# A nanobody against a halobacterial DUF2249 protein

The starting design was a 119-residue nanobody set against a DUF2249 domain-containing protein from Halobacteria. All structures were computer models, and all effects on binding were predicted from them rather than measured.

Target sequence: MEPSMLDRTDAPTDRPTDHLDVRSLGPPEPLQRTLERLAELPDETVLLQRNDRVPRFLFPKLDDRGYAYETLERDDDVVTAIWKP

Starting design: EVQLVESGGGLVQPGGSLRLSCAASGFYFRHLPMSWVRQAPGKGLEWVATIGSRGRRKDYVDSVKGRFTISRDNAKKSLYLQMNSLRAEDTAVYYCARAFARRGDFRYRGQGTLVTVSS

Numbering runs sequentially along each chain, without an antibody scheme. The nanobody's first binding loop, CDR1, lay along a target strand, with H31 pairing backbone to backbone with target T71. CDR2 spanned target E70 and the loop around target D10. In CDR3, R98 formed a salt bridge with target E73, and A101 hydrogen-bonded to that residue's backbone. Each design below was made from the parent, meaning the best design so far.

1. With the parent as the baseline, A to G at position 99 and F to Y at position 100 kept predicted affinity about level. The ring at 100 moved from target E73 to R8, and binder A101 lost several contacts, suggesting that this stretch could rearrange at little cost. Neither substitution was kept.

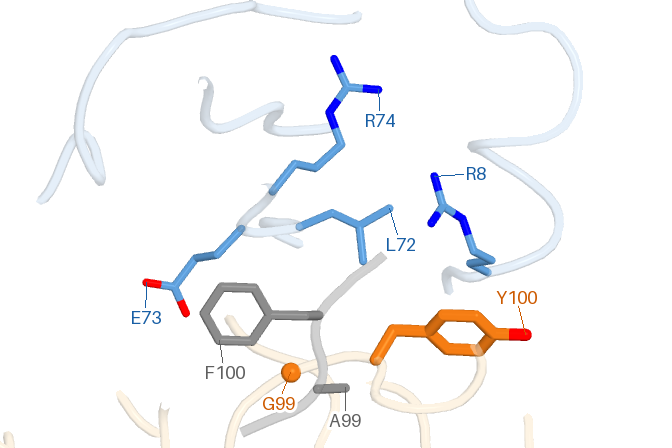
F to Y at position 100 and A to G at position 99, with old side chains gray, new ones orange, and target R8, L72, E73 and R74 blue. Each close-up shows one of several predicted models, with close polar atoms joined by dashes; a bond that most other predictions lack is treated as absent in the text.

2. Here L to F at position 32 and G to T at position 52 raised predicted binding. F32 kept the contact with target T71 and also reached hydrophobic V54. Where glycine had only grazed the surface, T52 rested against target T9 and D10 and hydrogen-bonded to D10. Either gain could explain the result, and this design became the parent.

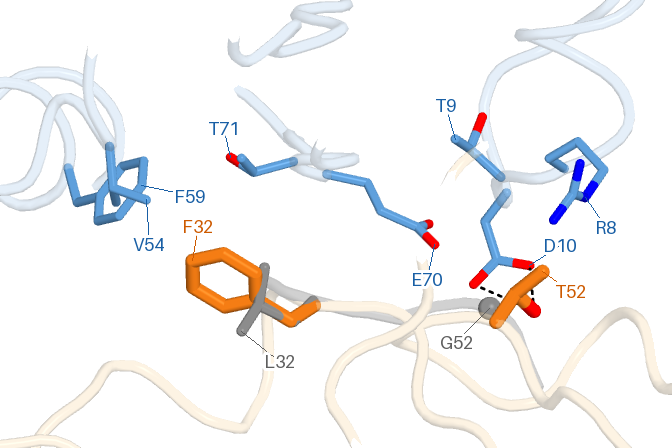
G to T at position 52 and L to F at position 32, with target T9, D10, V54 and T71.

3. F to Y at position 100 with R to S at position 103 was expected to lower affinity. Y100 lost contact with target D75, S103 no longer reached target R8, and binder R102 lost its salt bridge to D75. These losses apparently outweighed any relief from separating two positive charges. The parent stayed.

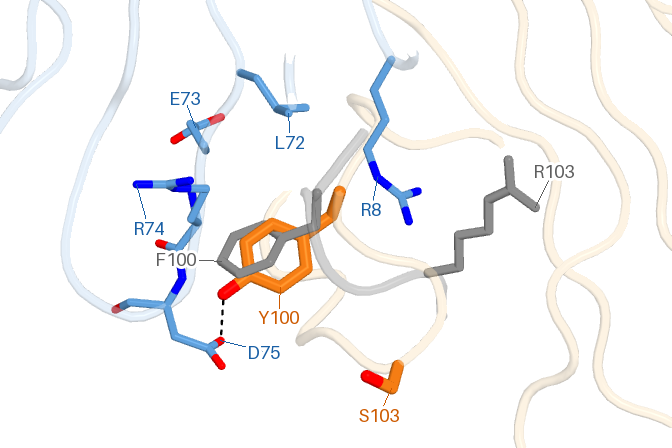
F to Y at position 100 and R to S at position 103, with target R8 and D75.

4. Predicted affinity after F to A at position 100 and R to D at position 103 stood below the parent's. Both new side chains made little contact, and binder A101 lost its hydrogen bonds to target R8 and E73. The aspartate formed no salt bridge with R8 despite their opposite charges. Both substitutions were dropped.

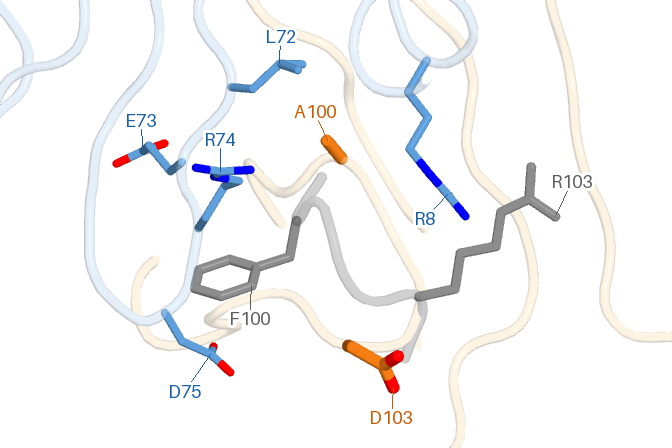
F to A at position 100 and R to D at position 103, with target R8, E73 and D75.

5. The prediction for Y to D at position 28, P to S at position 33 and A to Q at position 101 was much poorer binding. The variant could not be placed reliably and was discarded. The old residues had touched target F59, E70 and the patch around L72, respectively, so lost packing or crowding by glutamine are possible causes.

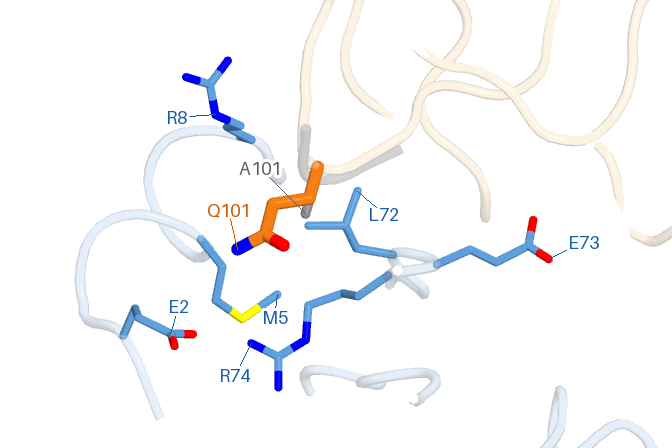
A to Q at position 101, with target M5, R8, L72 and R74.

6. The variant with T to Y at position 52 and F to K at position 100 was predicted to bind about as strongly as the parent. Y52 gave up the hydrogen bond to target D10 but spread onto R8 and E70. K100 exchanged some packing for a salt bridge with target D75. The trades seemed to balance, and the parent remained.

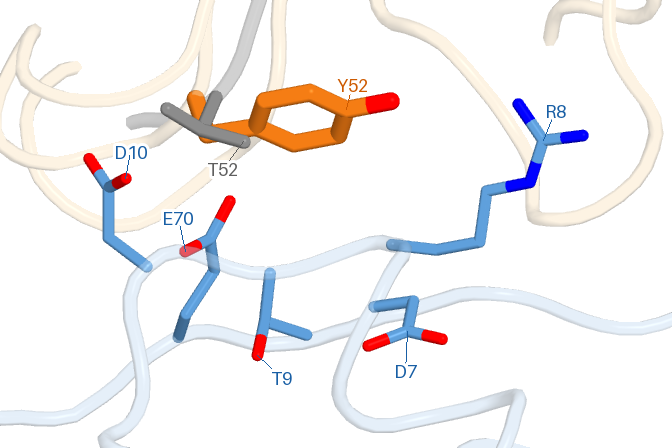
T to Y at position 52, with target R8, D10 and E70.

7. Relative to the parent, S to I at position 53, F to Y at position 100 and A to R at position 101 sharply lowered predicted affinity. No trustworthy complex emerged. Isoleucine lacks the hydroxyl that had bonded to target D10 and E70, and arginine may have been too large for alanine's place beside target R8. None was carried forward.

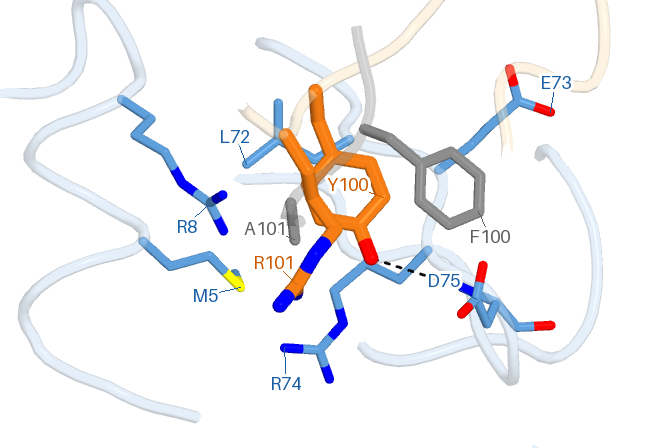
F to Y at position 100 and A to R at position 101, with target R8, L72 and R74.

8. Here H to A at position 31, S to A at position 53 and D to N at position 105 greatly raised predicted binding. Both alanines kept the backbone hydrogen bonds to the target strand, and A31 touched target F59. Binder Y28 gained contacts with target P60 and D63. N105 hydrogen-bonded to target D75, where aspartate had probably been repelled. The contributions could not be separated, and all three entered the parent.

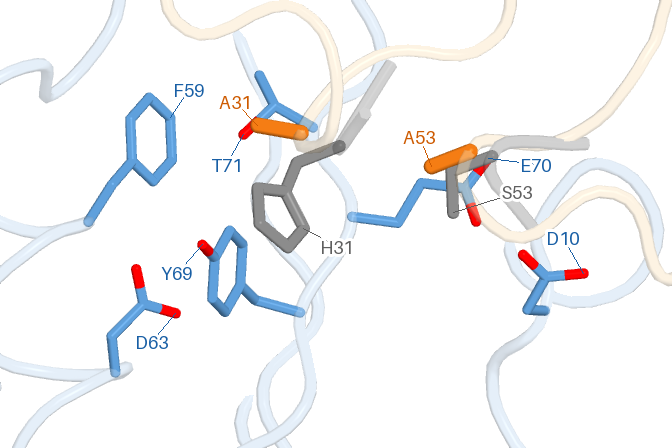
H to A at position 31 and S to A at position 53, with target F59, Y69, E70 and T71.

9. Y to M at position 28, A to L at position 31 and R to N at position 54 were together expected to lower affinity severely. The binding arrangement became uncertain, and the parent stood. Methionine could not reproduce tyrosine's hydrogen bond to target D63, and leucine may have crowded the backbone pairing with target T71.

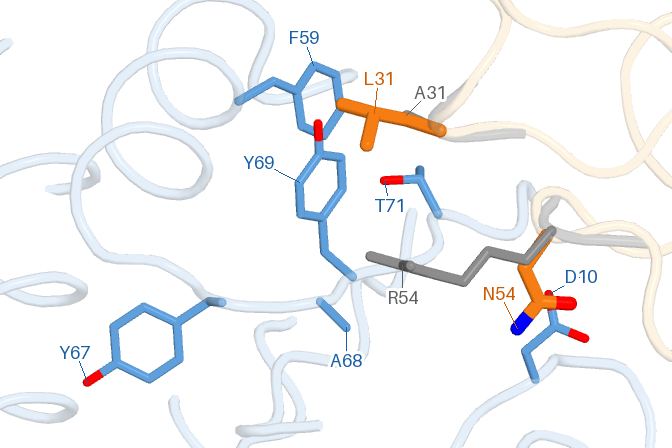
A to L at position 31 and R to N at position 54, overlaid on the parent's pose beside target D10, F59 and Y69.

10. Computed affinity after F to W at position 32 and R to Y at position 98 fell below the parent's. W32 reached target L72 and E73 but left F59, while Y98 offered no lasting contact in place of the salt bridge to E73. The larger ring may not have repaid that loss, and neither substitution was kept.

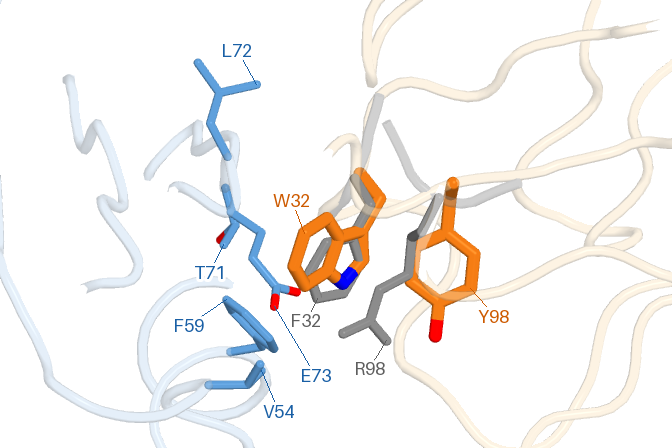
F to W at position 32 and R to Y at position 98, with target V54, F59 and E73.

11. For A to S at position 101 and R to E at position 102, predicted binding was essentially unaffected. Both new residues only brushed the target, giving up hydrogen bonds to its R8 and E73 and a salt bridge to its D75. New packing by binder F32 and P33 may have compensated. The parent was retained.

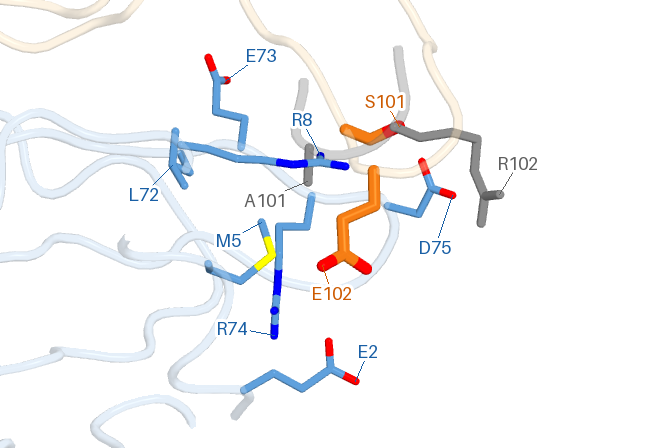
A to S at position 101 and R to E at position 102, with target R8, E73 and D75.

12. The variant with R to G at position 54 and F to A at position 100 was predicted to bind more strongly, and it became the parent. Both positions shed packing, although G54 kept the backbone hydrogen bond to target D10. The contacts explain this only partly: binder F32 gained target E73, and binder R103 no longer held its charge close to target R8.

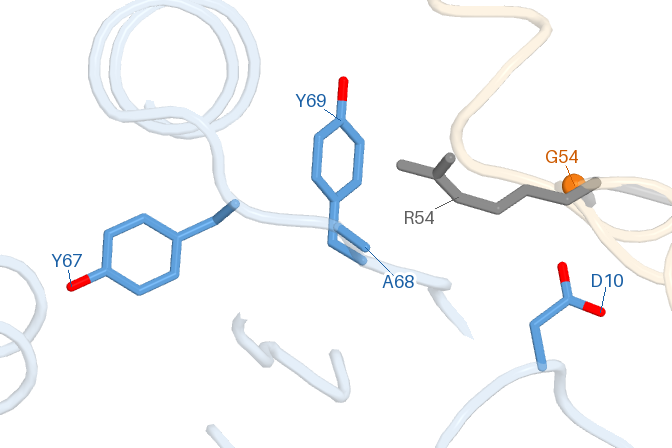
R to G at position 54, with target D10 and A68.

13. Against the new parent, A to Y at position 53, R to Y at position 98 and A to K at position 100 greatly lowered predicted affinity. Y53 added contact with target D10, but target E73 lost its salt bridge to binder R98 and its backbone bond to binder A101. That loosened grip plausibly outweighed the gain, and the design was set aside.

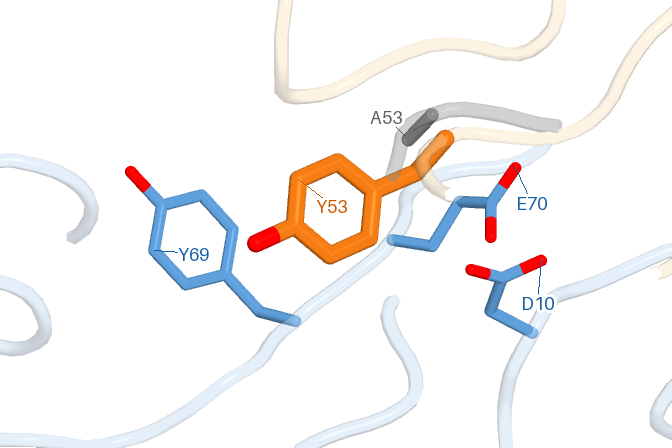
A to Y at position 53, with target D10, Y69 and E70.

14. Here Y to A at position 28 and R to Y at position 98 sharply lowered modelled binding. A28 still touched target F59 but could not reach P60 or D63. Target E73 again lost its salt bridge and backbone pairing. Two parts of the interface seem to have weakened together, and the parent stayed.

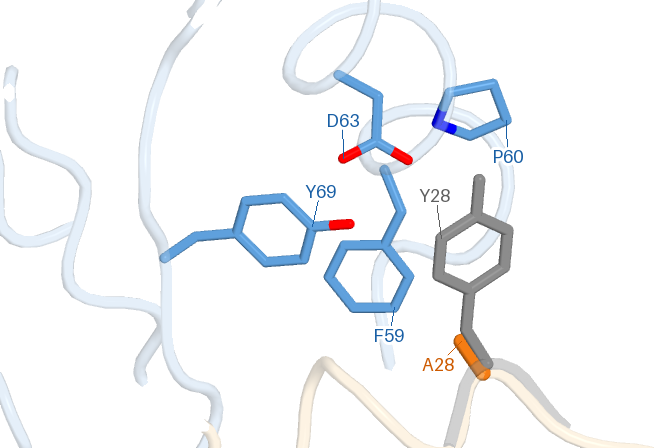
Y to A at position 28, with target F59, P60 and D63.

15. A to L at position 31 with F to Y at position 32 was expected to weaken binding greatly. The nanobody had no dependable placement, and both substitutions were dropped. The parent's residues fitted against target F59 and T71, where a branched side chain or an added hydroxyl may have been hard to accommodate.

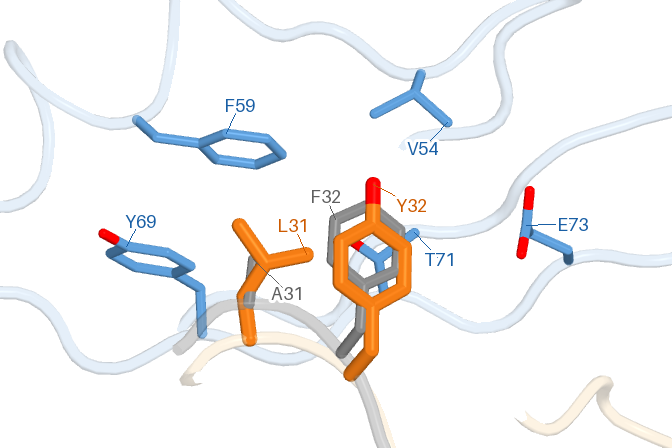
A to L at position 31 and F to Y at position 32, with target V54, F59 and T71.

16. Predicted affinity after T to K at position 52 and R to E at position 98 stood far below the parent's. K52 lost threonine's hydrogen bond to target D10 without forming a salt bridge. E98 put a negative charge beside target E73, probably turning attraction into repulsion, and binder A101 lost its backbone bond there. Neither was kept.

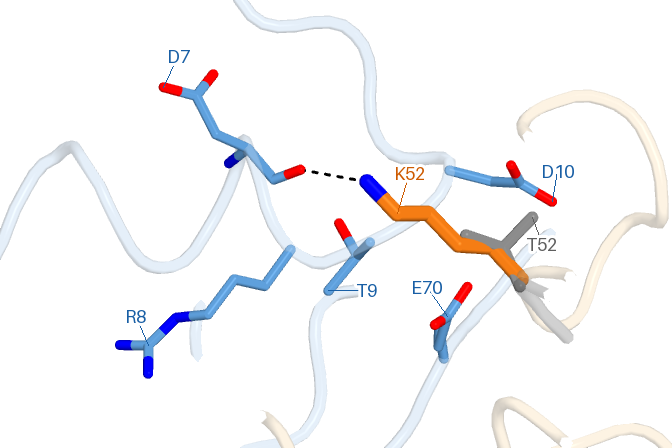
T to K at position 52, with target R8, T9 and D10.

17. The prediction for A to K at position 31 and T to H at position 52 was much poorer binding. With no reliable complex, the cause remained uncertain. Position 52 had accepted a large ring in design 6, so suspicion falls more on the long, charged lysine beside target F59 and Y69. The parent was unchanged.

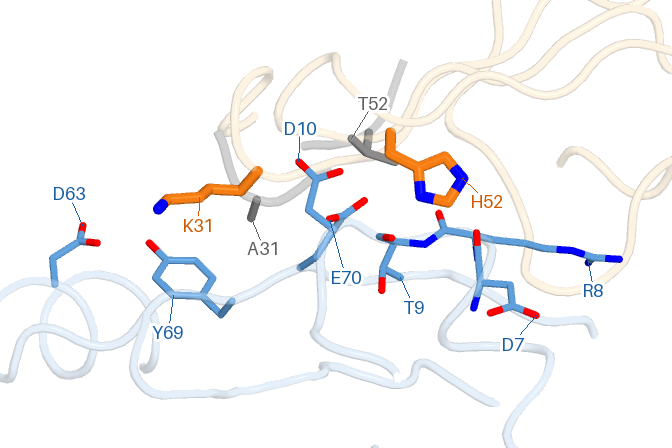
T to H at position 52 and A to K at position 31, with target D10, Y69 and E70.

18. The variant with F to M at position 32 and R to L at position 57 was predicted to bind less strongly and was dropped. M32 kept target V54 and T71 but lost F59 and E73. L57 touched target R8 but could not replace arginine's hydrogen bonds to the backbone of target D7 and T9. Either loss could have mattered.

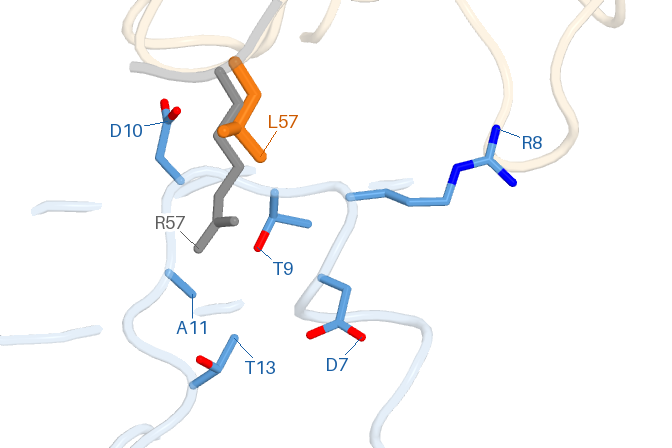
R to L at position 57, with target D7, R8 and T9.

19. With the parent as the baseline, R to K at position 56 and R to F at position 57 left predicted affinity about the same. K56 preserved the contacts with target D10. F57 replaced hydrogen bonds with packing against target T9 and D10, suggesting that arginine was dispensable here. The parent remained.

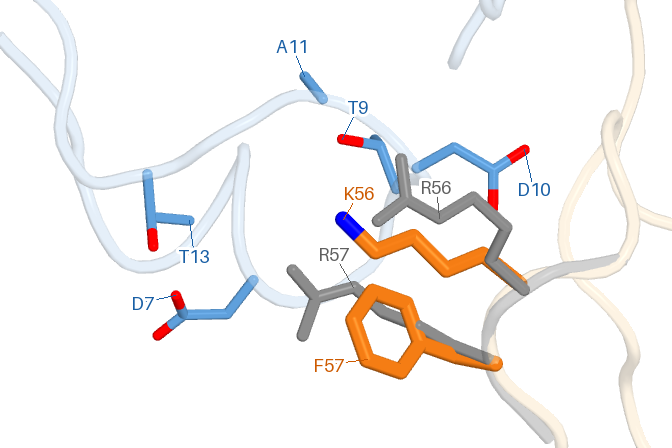
R to F at position 57 and R to K at position 56, with target D7, T9 and D10.

Design 12 was the best overall, combining the substitutions of designs 2, 8 and 12. Its interface was modelled with confidence, and its predicted binding was far better than the starting design's.

Final design: EVQLVESGGGLVQPGGSLRLSCAASGFYFRAFPMSWVRQAPGKGLEWVATITAGGRRKDYVDSVKGRFTISRDNAKKSLYLQMNSLRAEDTAVYYCARAAARRGNFRYRGQGTLVTVSS

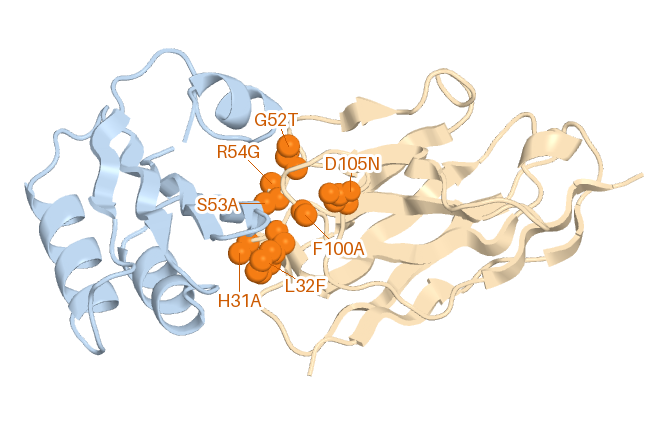
The whole final complex, with the target pale blue, the binder pale orange and side chains that differ from the start as orange spheres.

Because substitutions always came in groups, the preferences of single positions are inferences. The predictions favor a binder that pairs its backbone with target T71 and E73 through small residues at positions 31 and 101. Around that pairing, they favor tyrosine at 28 to reach target P60 and D63, phenylalanine at 32 against target V54 and F59, and arginine at 98 opposite target E73. In CDR2 they favor threonine at 52 to hydrogen-bond with target D10, followed by small residues at 53 and 54. A neutral amide at 105 suits target D75, while positions 56, 57 and 100 allow some variety.

The predictions argue against leucine or lysine at 31, long side chains at 101, bulky ones at 53 and acidic ones facing target E73 or D75. They also argue against replacing binder Y28 or R98, since every design that did so fell behind its parent.